The target was a predicted bacterial peroxiredoxin, possibly a single domain of it.

Target sequence: MENSVQKLAIVSSRGHDDERATVAWTIANAGVASGQQVTMFLVSSAIDTVRKGAADNVRMNPFDPPMGELIATFLENGGRILACPPCAKVRGYTETDLVDGVEIVGSPALHALIKDGAATLSF

Starting minibinder: GNAQYERMARAVLKKYLPGEKESDKVVAKVMIYIAIFARAGFSSEAAIERAMKKLAKSKRFQRTLARLN

Predicted structure:
Amino acid sequence: MENSVQKLAIVSSRGHDDERATVAWTIANAGVASGQQVTMFLVSSAIDTVRKGAADNVRMNPFDPPMGELIATFLENGGRILACPPCAKVRGYTETDLVDGVEIVGSPALHALIKDGAATLSF
Amino acid sequence: GNAQYERMARAVLKKYLPGEKESDKVVAKVMIYIAIFARAGFSSEAAIERAMKKLAKSKRFQRTLARLN
């Protein structure tokens, strides 16, 4: 039972050509680094950001780390990444196409997080 | 490659992770976290240092740095 841990569920829809995707990953990272339990739930274009190699050299400005490093750092610190199954299917992605640690899991997992008291953000 | 972030990273390592080698890879990794907090809106070096102090207590973070050396 996690009596004092803030849970945060982030629904992100933006691809790696949109600065708002970088903002989502940055806020997610700051959350896990601050001790929050953070889940990124990726829908639509956001799923492209976690295809292996896709974000490795993506920088929206010189002050941001590469997006691939934001994603890796998030996972390294215990962040959880869920990818929407219909969105993955439309793109022909299986789990082997995605960065190690990404789970293809539907919205019932998101609904369960919310039922468990997660605060929600969307991008 | 920000000189300010590098200085802050080395200070964080000295103050809060004194057993960690200051290799180029470790410093670069700490600079990534400093950039993350700066870009998340931690608007002063003091605010970022406080966040880094808390992060330095994390066993996951400590293991991440150890693997780079």

All structures and binding outcomes were computed with a model, and none was measured.

Given Y33R and R39P together, both in helix 2, the binder was predicted to bind the target far better. Tyr33 had lain against the target's Thr73 and Asn77, hydrogen-bonding to the latter. Arg33 formed salt bridges with the target's Glu69 and Glu76, and both packed and hydrogen-bonded with Thr73. Arg39 had met the target's Phe63 and paired with Asp64, whereas Pro39 made no lasting contact.

The pose shifted, bringing the binder's Ile36 against Pro65, Glu69 and Thr73, while its Lys29 let go of Glu76, Ala35 of Pro65 and Phe37 of Ala30. A positive charge between acidic side chains was a plausible source of the gain, though this variant alone could not separate the changes. Both entered the baseline.

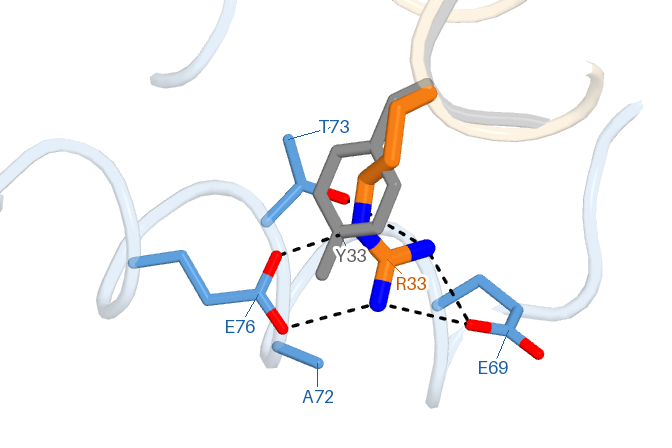
Y33R near the target's Glu69, Ala72, Thr73 and Glu76, with the old binder laid onto the new pose; the old side chain is gray, the new one orange and target residues blue. The close-ups each come from a single predicted structure, whose polar contacts are dashed; the text counts only contacts that most of the models share.

The R33Y variant, which restored tyrosine but kept Pro39, performed far worse than the baseline in the prediction. The model could no longer place the binder with confidence. Tyrosine can donate a hydrogen bond but has no positive charge to offer the target's Glu69 and Glu76. With position 33 now isolated, the earlier gain appeared to depend on arginine.

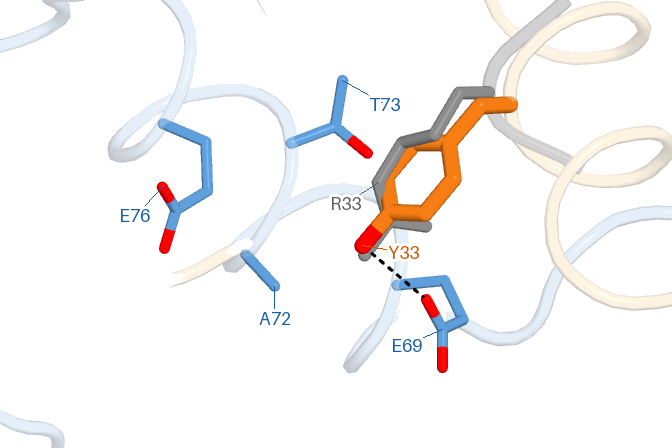
R33Y with the target's Glu69, Ala72, Thr73 and Glu76.

The variant combining L55F in helix 3 with T64V in helix 4 was thought to be far less able to bind, and it gave no reliable pose. In the baseline, the binder's Leu55 rested against the target's Glu76, and its Thr64 hydrogen-bonded to the same residue. Valine lacks the hydroxyl for that bond, and phenylalanine might have crowded the site. Either change could have been responsible.

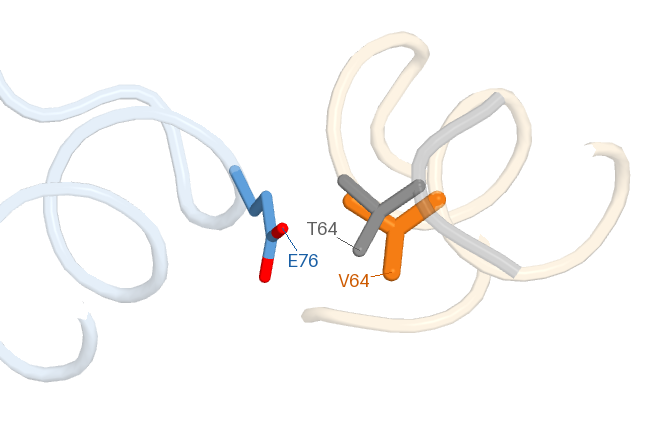
T64V beside the target's Glu76, with the variant laid onto the earlier design's pose.

K29Q, in helix 2, likely disfavored complex formation by a wide margin. Lys29 had formed a salt bridge with the target's Glu69, while the neutral Gln29 only grazed Pro62 and Phe63. The binder moved: its Arg33 left Thr73 and lay against Pro65 and Glu69, its Ile32 lost Glu69, and its Phe37 picked up Asn29. The lysine's charge seemed to help hold the helix in register.

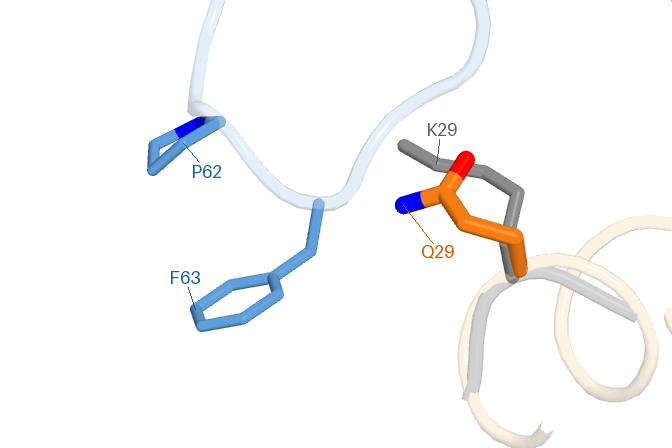
K29Q with the target's Pro62 and Phe63, the old binder laid onto the new pose.

For R33L, the model expected binding to fall sharply, and it settled on no trustworthy arrangement. Leucine suits a helix and might have covered the target's Thr73, but it could neither hydrogen-bond there nor pair with Glu69 and Glu76. Nonpolar bulk was apparently no substitute for charge.

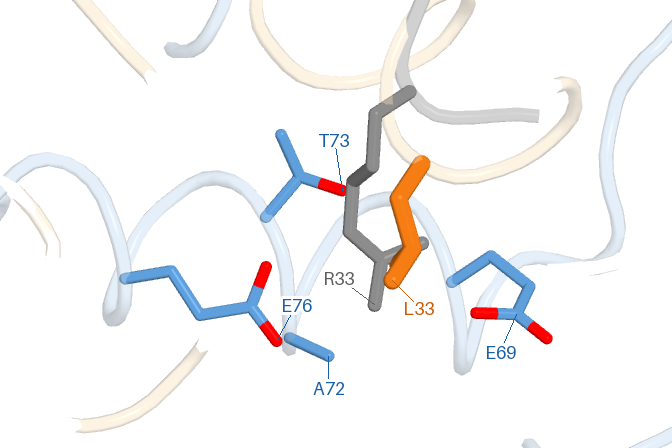
R33L near the target's Glu69, Ala72, Thr73 and Glu76, with the variant laid onto the earlier design's pose.

Against the baseline, I36E was predicted to make a far poorer binder, with its placement left uncertain. Ile36, on helix 2, had nestled among the target's Asn29, Pro65, Glu69, Leu70 and Thr73. A glutamate there would have to shed water in a partly nonpolar hollow while sitting next to the like-charged Glu69, which probably explained the loss.

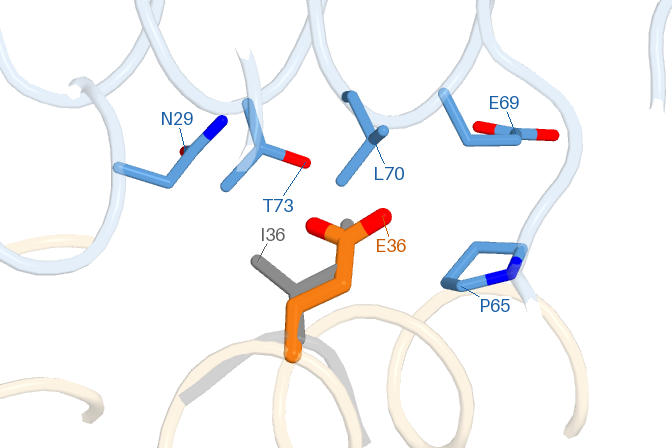
I36E among the target's Asn29, Pro65, Glu69, Leu70 and Thr73, with the variant laid onto the earlier design's pose.

With R33N, the binder was expected to bind the target far worse, and no dependable pose emerged. Asparagine is polar but short and neutral, so it could not reproduce the arginine's salt bridges to the target's Glu69 and Glu76. Taken with tyrosine and leucine, it suggested that the position needed positive charge on a long side chain.

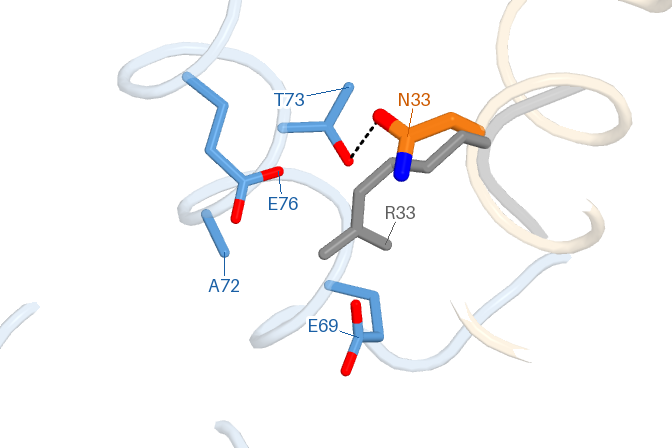
R33N with the target's Glu69, Ala72, Thr73 and Glu76.

The F61H variant performed far below the baseline in the model, which could not dock it convincingly. Phe61, in helix 4, had lain against the target's Glu76. Histidine kept a flat ring, but a smaller and more polar one, and may have packed less well against the glutamate's carbon chain or within the binder itself.

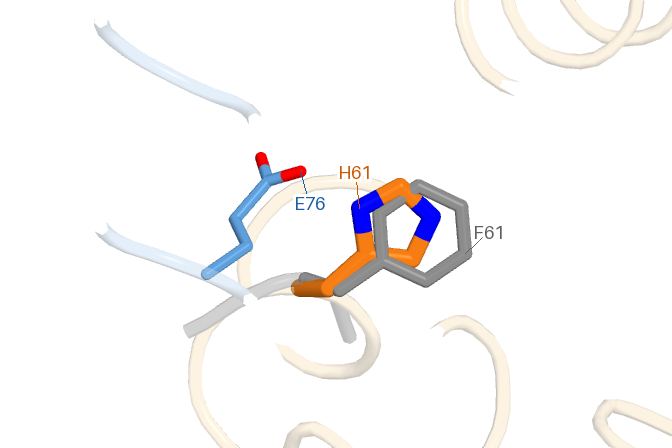
F61H beside the target's Glu76, with the variant laid onto the earlier design's pose.

Together, I36T and L55N were thought to leave the binder much less able to bind. Thr36 kept the isoleucine's contacts with the target's Pro65, Glu69, Leu70 and Thr73 and added a hydrogen bond to Thr73, but lost Asn29. Asn55 hydrogen-bonded to the target's Asn77, where Leu55 had leaned on Glu76.

In the shifted pose, the binder's Phe37 reached Asn77, Phe42 reached Thr26 and Ala51 reached Ala33. However, its Ser58 lost a hydrogen bond to the backbone of Glu76, and its Arg60 lost both Leu75 and a bond to the backbone of Asp100. The new contacts apparently did not repay these losses, though neither change could be singled out.

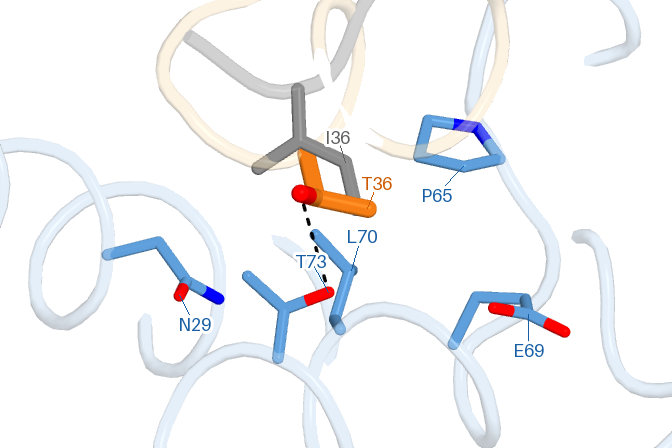
I36T with the target's Asn29, Pro65, Glu69, Leu70 and Thr73.

F61Y likely disfavored complex formation, and strongly. Tyr61 lay against the target's Glu76 just as Phe61 had, so the contacts did not explain the drop. Since both histidine and tyrosine added polarity, the position may have preferred a wholly nonpolar ring.

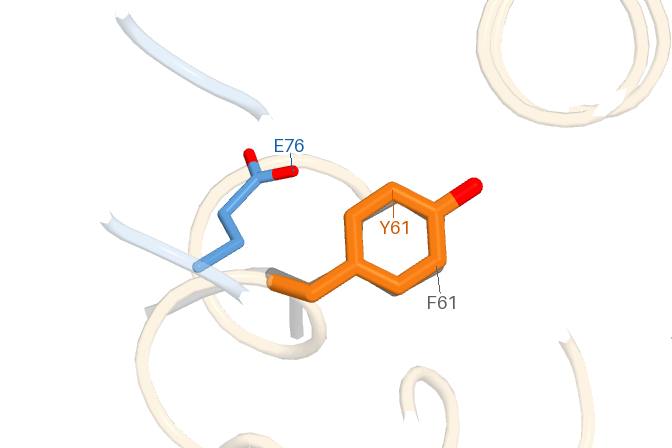
F61Y beside the target's Glu76.

For F37E, the model expected a steep fall in binding and found no credible pose. Phe37, on helix 2, had covered the target's Ala33 and Thr73. Glutamate removed the ring that shielded those small side chains and brought negative charge toward an already acidic surface, and both effects plausibly hurt.

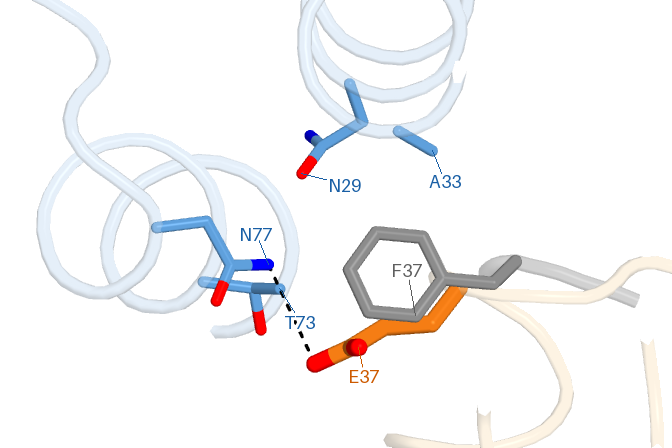
F37E with the target's Asn29, Ala33, Thr73 and Asn77.

Against the baseline, I36V was predicted to give a better binder. Val36 kept the contacts with the target's Asn29, Pro65, Leu70 and Thr73 and gave up Glu69, while the binder's Phe42 gained the target's Ala30. Valine is nonpolar and branched like isoleucine but a carbon smaller, which may have let the surfaces settle closer. Unlike glutamate or threonine, it brought no polar group into the hollow. Val36 joined Arg33 and Pro39 in the baseline.

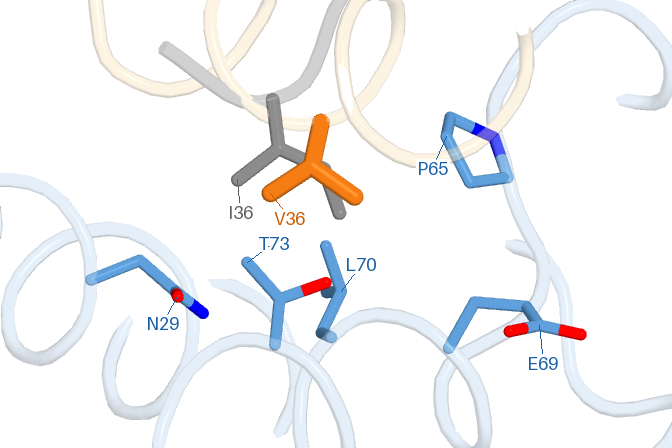
I36V with the target's Asn29, Pro65, Glu69, Leu70 and Thr73.

Given R33Y on this new baseline, the binder was predicted to bind far worse, and its position on the target was again unresolved. The valine at position 36 evidently could not make up for losing the arginine's bonds to the target's Glu69, Thr73 and Glu76.

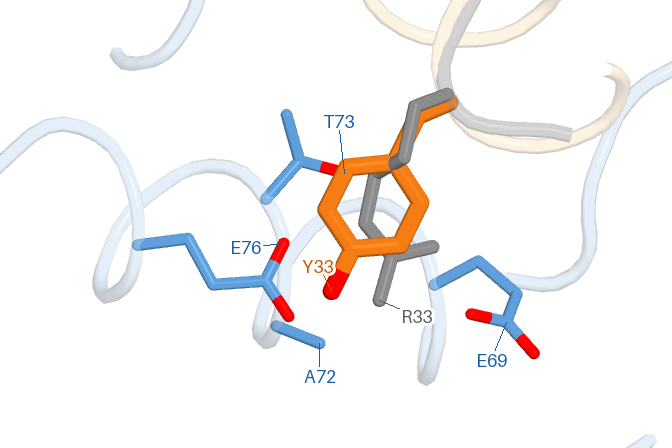
R33Y near the target's Glu69, Ala72, Thr73 and Glu76, with the variant laid onto the earlier design's pose.

The variant carrying F42Y and L55N performed far worse than the baseline in the calculation and had no well-defined pose. Phe42, in the loop after helix 2, had sat on the target's Ala30 and Ala33, whose methyl groups offer nothing to a tyrosine hydroxyl. Asn55 replaced the leucine that packed against the target's Glu76. Every variant altering Leu55 had fared badly, but each carried another change, so its own share remained unknown.

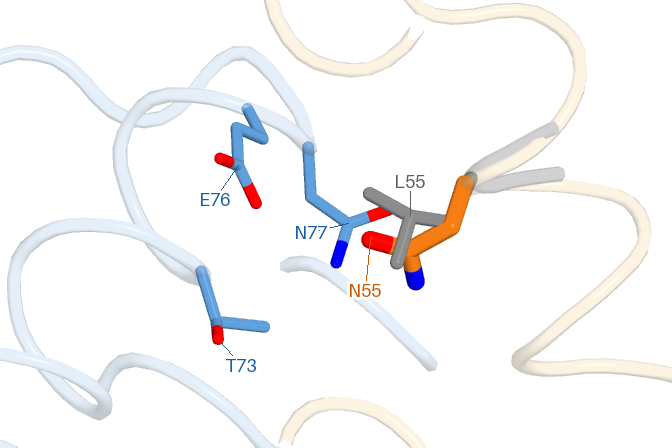
L55N near the target's Thr73, Glu76 and Asn77, with the variant laid onto the earlier design's pose.

The variant with R33K and K54R was thought to be less able to bind the target. Lys33 reproduced the salt bridges with the target's Glu69 and Glu76, along with the hydrogen bond and packing at Thr73. Arg54, in helix 3, hydrogen-bonded to the backbone of the target's Val32 as Lys54 had. The unchanged contacts did not account for the decline, which could have come from either change. It was milder than with any neutral residue at position 33, consistent with charge being the main requirement there.

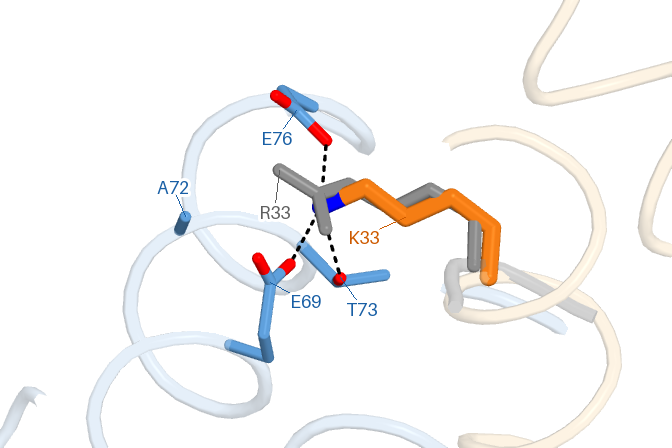
R33K with the target's Glu69, Ala72, Thr73 and Glu76.

A66R, near the end of helix 4, likely disfavored complex formation. Neither alanine nor arginine touched the target consistently, so the contacts offered no explanation. Extra positive charge without an acidic partner in reach brought no predicted benefit.

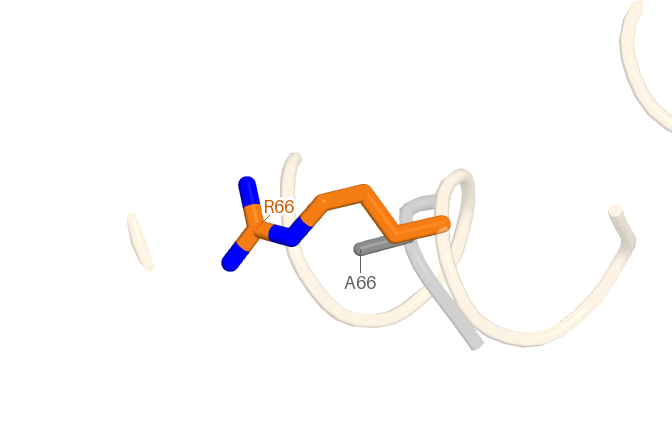
A66R, with no target residue close enough to be drawn.

For S58D, the model expected binding to fall a long way and could not fix the binder's position. Ser58, in the loop between helices 3 and 4, had hydrogen-bonded to the backbone of the target's Glu76. A charged aspartate cannot donate a hydrogen bond as the serine hydroxyl can, and the glutamate's side chain would probably have repelled it.

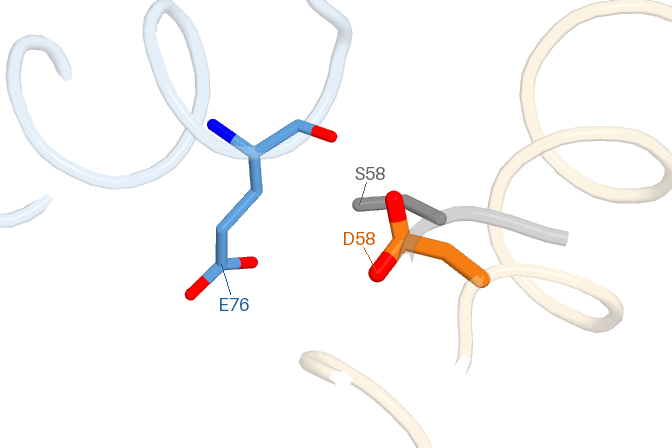
S58D beside the target's Glu76.

Against the baseline, P39N was predicted to yield a better binder. Pro39 had only brushed the target's Thr26, Asp64 and Pro65, whereas Asn39 hydrogen-bonded to Asp64. This regained a partner that the original Arg39 had engaged, now through a short, neutral side chain. Removing a proline from helix 2 may also have helped by restoring a backbone amide hydrogen. The change was kept.

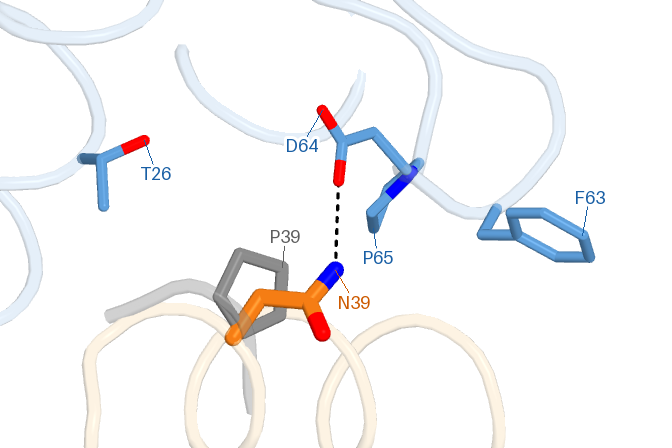
P39N with the target's Thr26, Phe63, Asp64 and Pro65.

That variant was the best overall. It differed from the start by Y33R, I36V and R39N, was predicted to bind far better, and had a confidently modelled interface.

Final minibinder: GNAQYERMARAVLKKYLPGEKESDKVVAKVMIRIAVFANAGFSSEAAIERAMKKLAKSKRFQRTLARLN

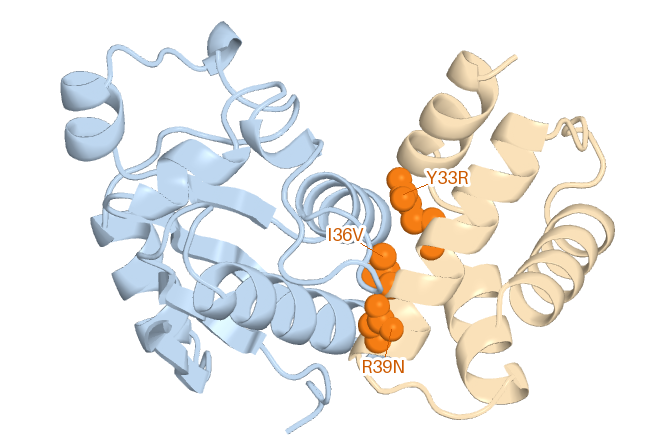
The whole final complex, with the target pale blue, the binder pale orange and the side chains that differ from the start as orange spheres.

For this target, the predictions favored long, positively charged side chains on helix 2 facing the acidic residues: the binder's Lys29 against Glu69, and its Arg33 spanning Glu69 and Glu76 over Thr73. Beside them, they favored a compact nonpolar residue at binder position 36, valine over isoleucine, in the hollow lined by the target's Asn29, Pro65, Leu70 and Thr73. The binder's Phe37 and Phe42 covered the small side chains around the target's Ala33, and at position 39 an asparagine bonding to Asp64 was preferred to proline.

The target's Glu76 also drew packing from the binder's Leu55, Arg60 and Phe61 and hydrogen bonds from its Ser58 and Thr64, while Lys54 and Arg60 held the target backbone at Val32 and Asp100. Of these, only Ser58 and Phe61 were changed on their own, and both were best left in place. The predictions argued against neutral residues at binder positions 29 and 33, acidic residues at 36, 37 and 58, and more polar rings at 61.